Biochemist: The target is an acyl carrier protein from Actinomycetes: MTTKTTIEARVKKIVAEKLELTREVNPLAEIIVDLGADDLTMAEIIAALEEEFSLEIPEGDAKRIRTTNDAITYVEMRVPR

The starting design is an antibody Fv: VH: EVQLVQSGAEVKKPGSSVKVSCKASGGTFSNHLVSWVRQAPGQGLEWMGVIAFNLGLANYAQKFQGRVTITADESTSTAYMELSSLRSEDTAVYYCARNGYGSTSLIFEYWGQGTLVTVSS VL: NFMLTQPHSVSESPGKTVTISCTRSSGSIGDNYVQWYQQRPGSAPTTVIYENDKRPSGVPDRFSGSIDSSSNSASLTISGLKTEDEADYYCQSSVSSPKAAVFGGGTKLTVL

This is the structural model for those sequences.
């Protein structure tokens, strides 16, 4: 049986790629404060999430996404099956 | 130890609204989901909806869509559930529950004590 | 969405073993974790099984959970029944996106 890539795994991959990390991201670490992203990198992460999951993420919602766990949860709450 | 403390019992008239609070103590709602579940007298558990506490984003069961609003107040570690256009069938015990950390399932780790809402004329 | 169906009631004598079934109406029982909750009269539910077969701290090992793909069901098994096990039992599963919970209708366990 082929293992499907989970929303969690897909979001973690996007965050790690945009931050140029070679290790697994602690999902509770803050992307800007703890992982050192600047505002441009955060905007790139948001845009990549929108593209990957075919979502529109309003600026008000994007401001509340601080951690990788926030991003995973946001996608899980919004993506239809 | 995490405790979820809910607001007290309420008696309401048909057509009105009720807002029940659920406050975490000995722990936090941060990085957790919070669900609301009700139980009519002698009946089973009925899931109403869930909020991602940090995001303020809620999903609702179809049955309650349009009548229920679930909100979060991070500053007081409190979740709220408001049910509008109350009917006698809405008489129930309303529970809040903190869902476990995990992206793929809702595990109801901690439950509030329940809030009886009685809807009568 | 799917439904979870439980028997309305079960009964068994102290010291014996009971199994409560939870049958999923569509999709696979294995697609989403199953939890079991115990509810005594006048009390909030408490978890006795989570993630199909795991016990929280403080739950006796005579409580066990399993899933069976051929019958598309989950089971709660209670061995060495005690009178204090008399309660309502609910199975619960979830949908991962959009995130939602599904409860079974509940089973009243009587210990005679």
């Amino acid at each position: 049986m082929t293992t499907k890539t989970t929303i969690e795994a897909r979001v973690k991959k996007i965050v790690a790629e945009k931050l140029e990390l070679t290790r697994e991201v602690n999902p509770l670490a803050e992307i800007i404060v703890d992982l050192g992203a600047d505002d441009l990198t955060m905007a790139e992460i948001i845009a990549a999430l929108e593209e990957e999951f075919s979502l529109e993420i309003p600026e008000g919602d994007a401001k509340r996404i601080r951690t990788t766990n926030d991003a995973i949860t946001y996608v899980e709450m919004r993506v239809p099956r | 130890e995490v405790q979820l403390v809910q607001s007290g019992a309420e008696v309401k008239k048909p057509g009105s609204s009720v807002k029940v609070s659920c406050k975490a103590s000995g722990g936090t709602f941060s990085n957790h989901l919070v669900s609301w579940v009700r139980q009519a007298p002698g009946q089973g558990l009925e899931w109403m909806g869930v909020i991602a506490f940090n995001l303020g984003l809620a999903n609702y069961a179809q049955k309650f869509q349009g009548r229920v609003t679930i909100t979060a107040d991070e500053s007081t570690s409190t979740a709220y559930m408001e049910l509008s256009s109350l009917r006698s069938e809405d008489t129930a015990v309303y529970y809040c529950a903190r869902n476990g950390y995990g992206s793929t399932s809702l595990i109801f780790e901690y439950w509030g004590q329940g809030t009886l809402v009685t809807v009568s004329s | 969405n799917f439904m979870l169906t439980q028997p309305h009631s079960v009964s068994e004598s102290p010291g014996k073993t009971v199994t409560i079934s939870c049958t999923r109406s569509s999709g696979s029982i294995g697609d989403n974790y199953v939890q079991w909750y115990q509810q005594r009269p006048g009390s909030a539910p408490t978890t006795v099984i989570y993630e199909n077969d795991k016990r929280p701290s403080g739950v006796p090992d005579r409580f066990s959970g399993s899933i069976d793909s051929s019958s598309n069901s989950a089971s709660l098994t209670i061995s060495g029944l005690k009178t204090e096990d008399e309660a309502d039992y609910y199975c619960q599963s979830s949908v991962s996106s959009p995130k939602a919970a599904v409860f079974g209708g509940g089973t009243k366990l009587t210990v005679l």

How does it sit on the target?

Structural biologist: Every structure and outcome here is a computed prediction, with nothing measured at the bench. Numbering runs sequentially along each chain, with H: and L: marking the heavy and light chains and target residues left unprefixed.

CDR-H2 supplies much of the interface. H:Leu55 lies against Arg64, Asp70, Thr73 and Tyr74, and H:Leu57 against Tyr74, Met77 and Arg78. H:Val50 and H:Asn59 also meet Met77, while the backbones of H:Asn54 and H:Leu55 hydrogen-bond to Arg64. H:Asn31 and H:Tyr101 reach the loop residue Leu28, and CDR-L3 covers Glu76 and Pro80.

Biochemist: The first step is L:Pro98 to Thr. What happens?

Structural biologist: This CDR-L3 proline rests against Pro80. The swap ranks about the same, so the start remains our working design, the best so far. Threonine makes no lasting contact and L:Ser97 leaves Glu76, but new hydrogen bonds from H:Asn31 and H:Asn54 may compensate.

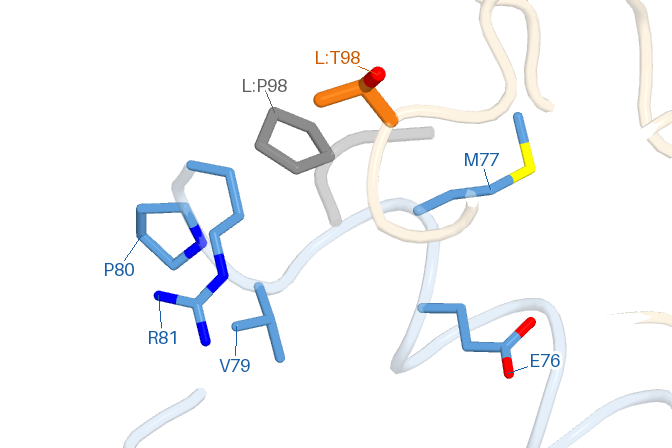
L:Pro98 to Thr, with the old side chain gray, the new one orange, and target residues including Glu76, Pro80 and Arg81 blue. Each close-up shows one of several predicted models, with close polar atoms joined by dashes; the discussion ignores those that don't recur across predictions.

Biochemist: What about H:Asn59 to Trp?

Structural biologist: The asparagine touches Met77 and hydrogen-bonds to its backbone. Tryptophan ranks worse. It still meets Met77, but without that bond, and the pose shifts. H:Leu57, L:Ser97 and L:Pro98 lose contacts, although H:Glu74 gains a salt bridge to Arg66. The large ring probably fits poorly where a small amide anchors the loop.

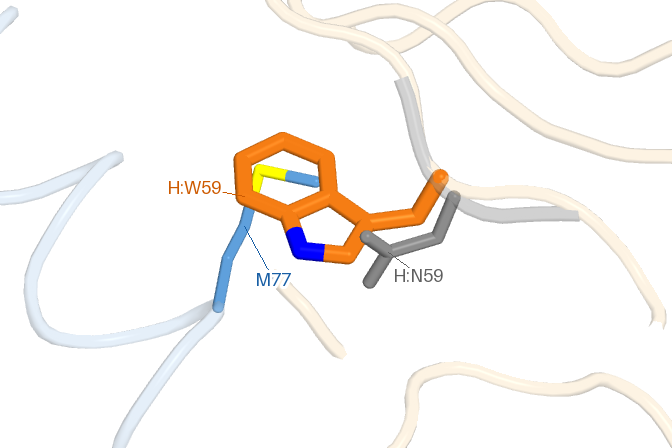
H:Asn59 to Trp beside Met77, with the old binder laid onto the new pose.

Biochemist: And H:Thr104 to Tyr, in CDR-H3?

Structural biologist: Threonine only grazes Glu76. The ranking hardly moves, and threonine stays. Tyrosine brushes Glu8 and Glu76, apparently burying too little of its ring to matter. Elsewhere, H:Asn59 gains a hydrogen bond to Arg78.

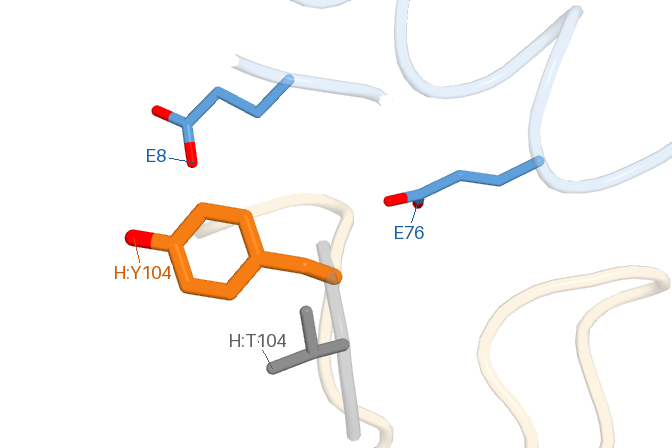
H:Thr104 to Tyr, with Glu8 and Glu76.

Biochemist: What does L:Ser28 to Asp do?

Structural biologist: This CDR-L1 serine has no stable contact with the target. The variant ranks level with the working design. Aspartate makes none either, so its charge is probably too distant to count.

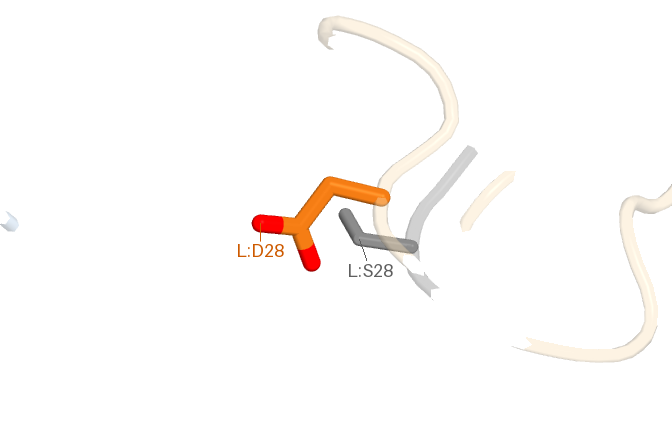
L:Ser28 to Asp, with no target residue close enough to draw.

Biochemist: How does L:Ser97 to Lys fare?

Structural biologist: The serine, in CDR-L3, sits against Glu76. With lysine, the design is expected to be a far weaker binder. No reliable pose emerges, so its contacts cannot be read. One possibility is that the site lacks room for a long side chain, however attractive the nearby negative charge.

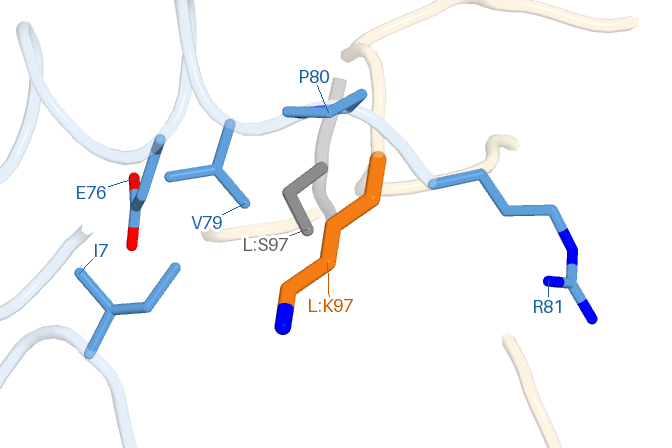
L:Ser97 to Lys, with Ile7, Glu76, Val79, Pro80 and Arg81.

Biochemist: Next is H:Ser103 to Leu.

Structural biologist: That CDR-H3 serine lightly touches Glu8. The ranking is essentially unchanged. Leucine skims Glu76 instead, and H:Asn31 loses Leu28. The added hydrophobic bulk seems to find no pocket.

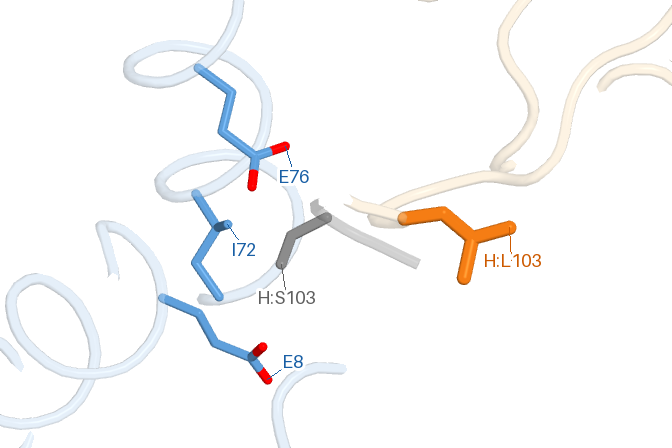
H:Ser103 to Leu, with Glu8, Ile72 and Glu76.

Biochemist: And L:Ser96 to Ala?

Structural biologist: This CDR-L3 serine makes glancing contact with Glu76. Alanine ranks about the same, so we still carry the starting design. The faint contact disappears, suggesting that the hydroxyl contributes little in this setting.

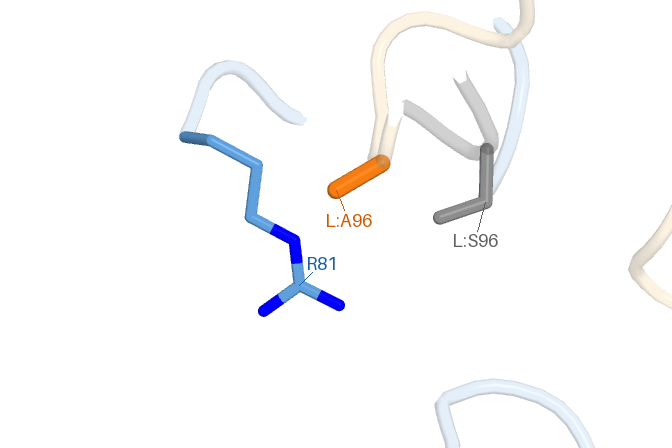
L:Ser96 to Ala, with Arg81.

Biochemist: What comes of L:Tyr33 to Thr?

Structural biologist: The tyrosine, in CDR-L1, has no regular partner on the target. This swap ranks better and enters the working design. Threonine has no partner either, and H:Asn31 loses Leu28, so the contacts do not explain the gain. A smaller residue might let neighbouring loops settle differently.

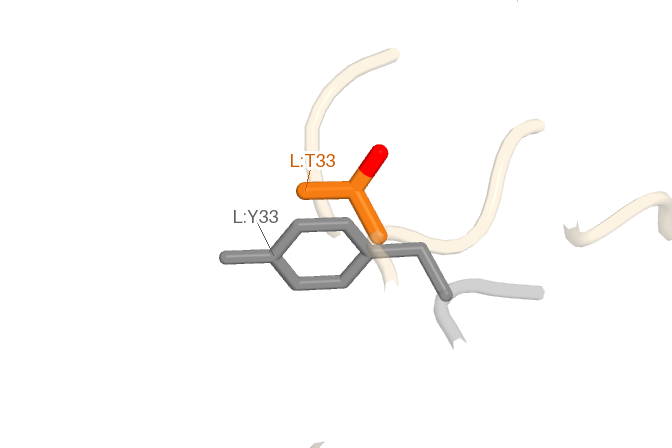
L:Tyr33 to Thr, with no target residue near enough to show.

Biochemist: On that background, what about H:Asn54 to Ser?

Structural biologist: Asparagine bonds to Arg64 through its backbone. The two versions rank alike, and asparagine stays. Serine keeps the bond, as is reasonable for a main-chain interaction, while H:Thr104 settles against Glu76.

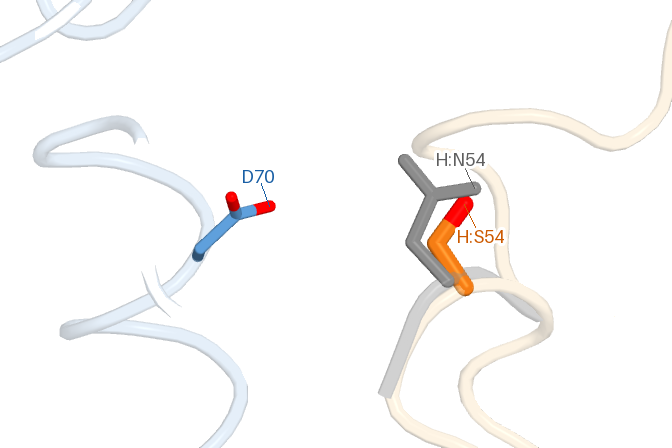
H:Asn54 to Ser, with Asp70.

Biochemist: Further along that loop, H:Leu57 to Gln?

Structural biologist: Leucine lies across Tyr74, Met77 and Arg78 on the target helix. The expectation is a weaker binder. Glutamine still touches Tyr74 and Met77 and adds hydrogen bonds to Asp61 and Arg78, with further contacts appearing in CDR-H2 and CDR-L3. Those bonds probably fail to repay the cost of stripping water from an amide at a hydrophobic patch.

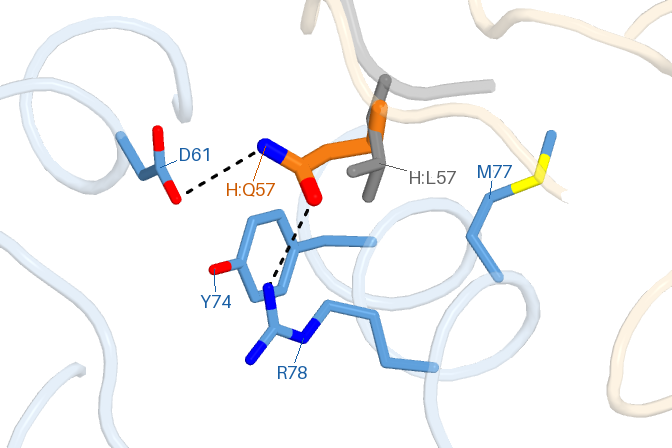
H:Leu57 to Gln, with Asp61, Tyr74, Met77 and Arg78.

Biochemist: How about L:Ser96 to Asn?

Structural biologist: Serine is just within reach of Glu76. There is no real change in rank. Asparagine is equally peripheral, which, together with the alanine result, suggests a position tolerant of small side chains.

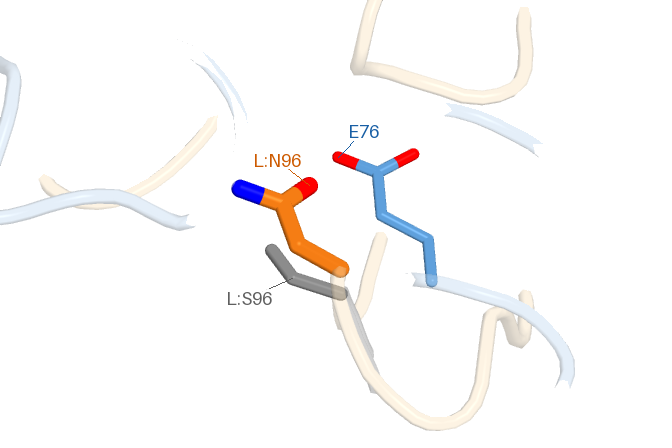
L:Ser96 to Asn, with Glu76.

Biochemist: And H:Val50 to Ile?

Structural biologist: Valine, in CDR-H2, leans on Met77. Isoleucine comes out even and is not kept. It holds the same contact, while H:Leu55 picks up Asp70. Either branched hydrophobic residue appears adequate.

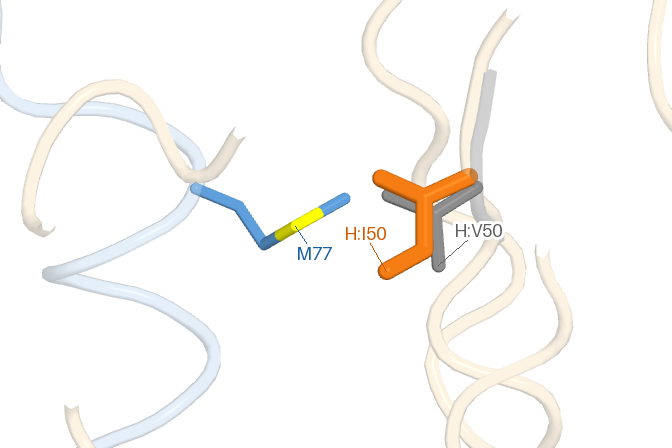
H:Val50 to Ile, beside Met77.

Biochemist: What happens with L:Lys99 to His?

Structural biologist: This CDR-L3 lysine lies along Glu76 and Met77, holding Glu76 through both a salt bridge and a backbone-to-backbone hydrogen bond. Histidine ranks worse. It touches both residues and hydrogen-bonds to Glu76, but the bridge and backbone bond go. So do H:Val50's contact with Met77, H:Asn59's bond to it and L:Pro98's contact with Pro80, despite gains at Pro27 and Leu28. A shorter, mostly neutral side chain likely cannot replace lysine's reach and charge.

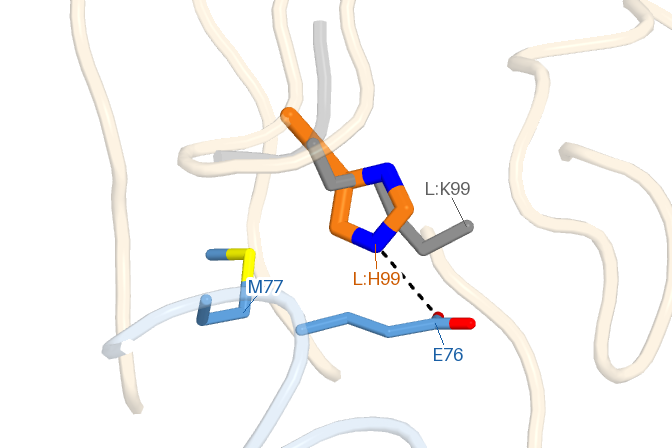
L:Lys99 to His, with Glu76 and Met77.

Biochemist: The next step is H:Ala58 to Met.

Structural biologist: Alanine sits in CDR-H2 at the very edge of Met77. This variant is expected to be a weaker binder. Methionine gains no firmer contact, and neighbouring H:Asn59 loses both its packing and its hydrogen bond with Met77. The extra bulk seems to dislodge that neighbour.

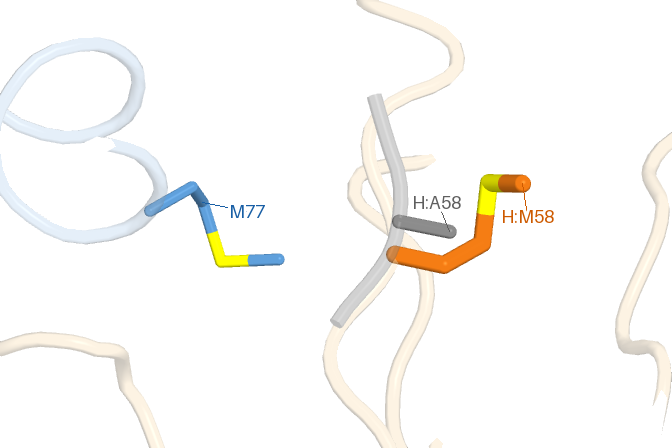
H:Ala58 to Met, with Met77.

Biochemist: What about H:Ile107 to Tyr?

Structural biologist: This CDR-H3 isoleucine makes no sustained contact with the target. Tyrosine ranks better and joins L:Thr33 in the working design. It also stays off the target, but H:Thr104 now meets Ile72, while H:Tyr101 leaves Asn69. The benefit may be indirect, through the shape of the loop.

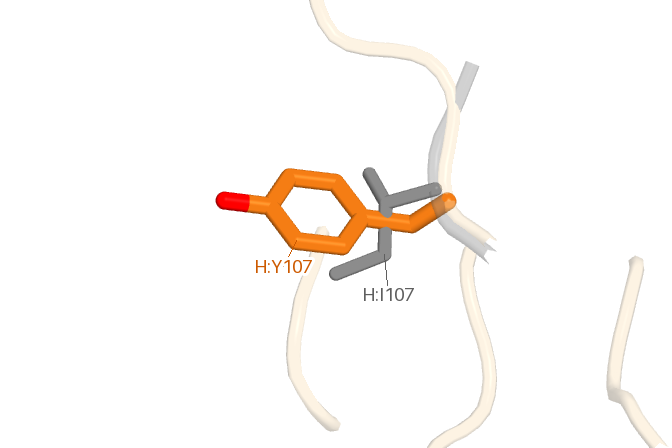
H:Ile107 to Tyr, with no target residue within drawing range.

Biochemist: In the same loop, H:Tyr101 to Met?

Structural biologist: The tyrosine rests on Leu28. Methionine ranks far worse. It still reaches Leu28, but H:Leu55 loses its backbone bond to Arg64. That modest change hardly explains so large a drop. Perhaps the rigid ring braces the interface in a way a flexible chain cannot.

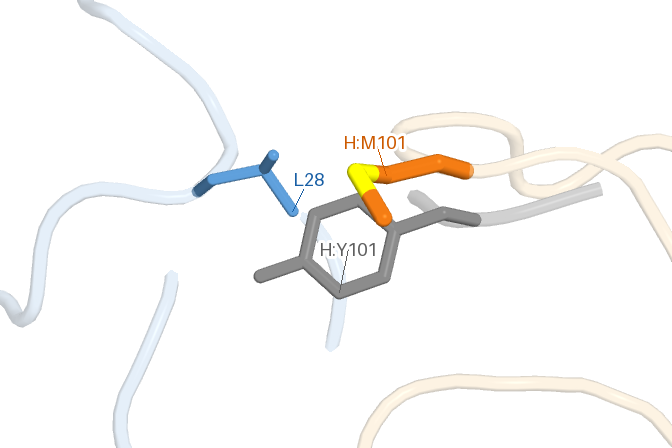
H:Tyr101 to Met, beside Leu28.

Biochemist: How does H:Asn54 to Ser do now that H:Tyr107 is present?

Structural biologist: Here asparagine hydrogen-bonds to Asp70 as well as making its backbone bond to Arg64. Again the ranking holds steady, and asparagine stays. Serine keeps only the backbone bond. Arg64 loses its links to H:Leu55 and H:Glu74, and L:Ser97 leaves Glu76. Since the H:Leu55 bond goes here without evident cost, its loss alone is unlikely to explain the previous step.

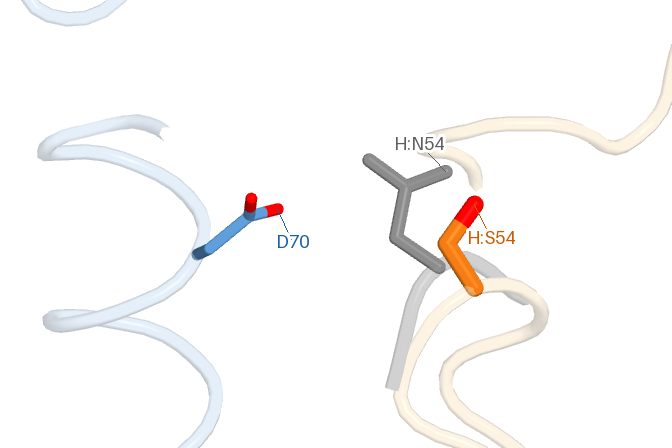
H:Asn54 to Ser, shown with Asp70.

Biochemist: And L:Ser94 to Glu?

Structural biologist: This CDR-L3 serine has no consistent target contact. With glutamate, the design is expected to be a stronger binder, and the swap is kept. Glutamate only brushes Lys4, but H:Thr104 gains hydrogen bonds to Lys4 and Glu8. The negative charge may help position Lys4 beside CDR-H3, though no salt bridge to it is predicted.

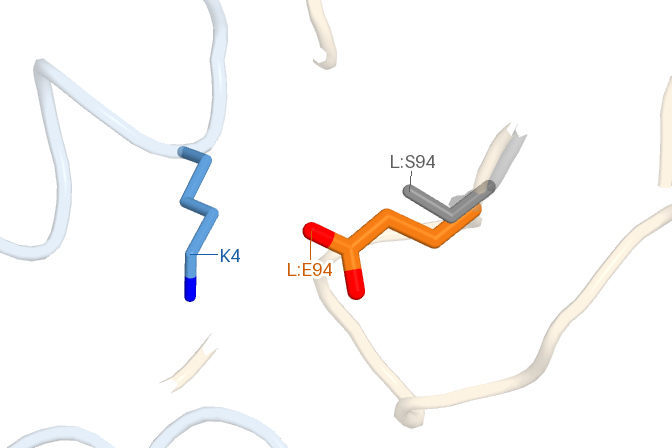
L:Ser94 to Glu, with Lys4.

Biochemist: Which design is best overall?

Structural biologist: The one combining L:Tyr33 to Thr, H:Ile107 to Tyr and L:Ser94 to Glu. It ranks far better than the start, and its interface is predicted with confidence.

Its sequence is: VH: EVQLVQSGAEVKKPGSSVKVSCKASGGTFSNHLVSWVRQAPGQGLEWMGVIAFNLGLANYAQKFQGRVTITADESTSTAYMELSSLRSEDTAVYYCARNGYGSTSLYFEYWGQGTLVTVSS VL: NFMLTQPHSVSESPGKTVTISCTRSSGSIGDNTVQWYQQRPGSAPTTVIYENDKRPSGVPDRFSGSIDSSSNSASLTISGLKTEDEADYYCQSEVSSPKAAVFGGGTKLTVL

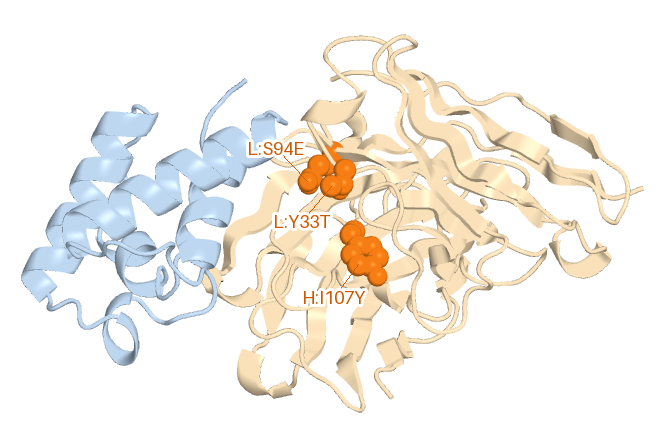
The whole final complex, with the target pale blue, the binder pale orange and side chains that differ from the start as orange spheres.

Biochemist: So what does this target want from a binder?

Structural biologist: The predictions favor a close fit around the helix bearing Tyr74, Glu76 and Met77. That means hydrophobic leucine at H:57, valine or isoleucine at H:50, small alanine at H:58, and asparagine at H:59 to bond to the Met77 backbone, a bond missing from several lower-ranked variants. H:Leu55 adds broad contact, though no swap tests it. They also favor positively charged lysine at L:99 for Glu76, small serine at L:97, and aromatic tyrosine at H:101 against Leu28.

Around that core, they prefer threonine at L:33, tyrosine at H:107 and glutamate at L:94, all with little or no direct contact. In that combination, H:Thr104, L:Asp31 and L:Ser96 engage the target's N-terminal end.

They disfavor extra bulk at H:58 or H:59, a long cationic residue at L:97, and giving up the L:99 charge or the H:101 ring. They also disfavor a polar amide at H:57, even one that brings new hydrogen bonds.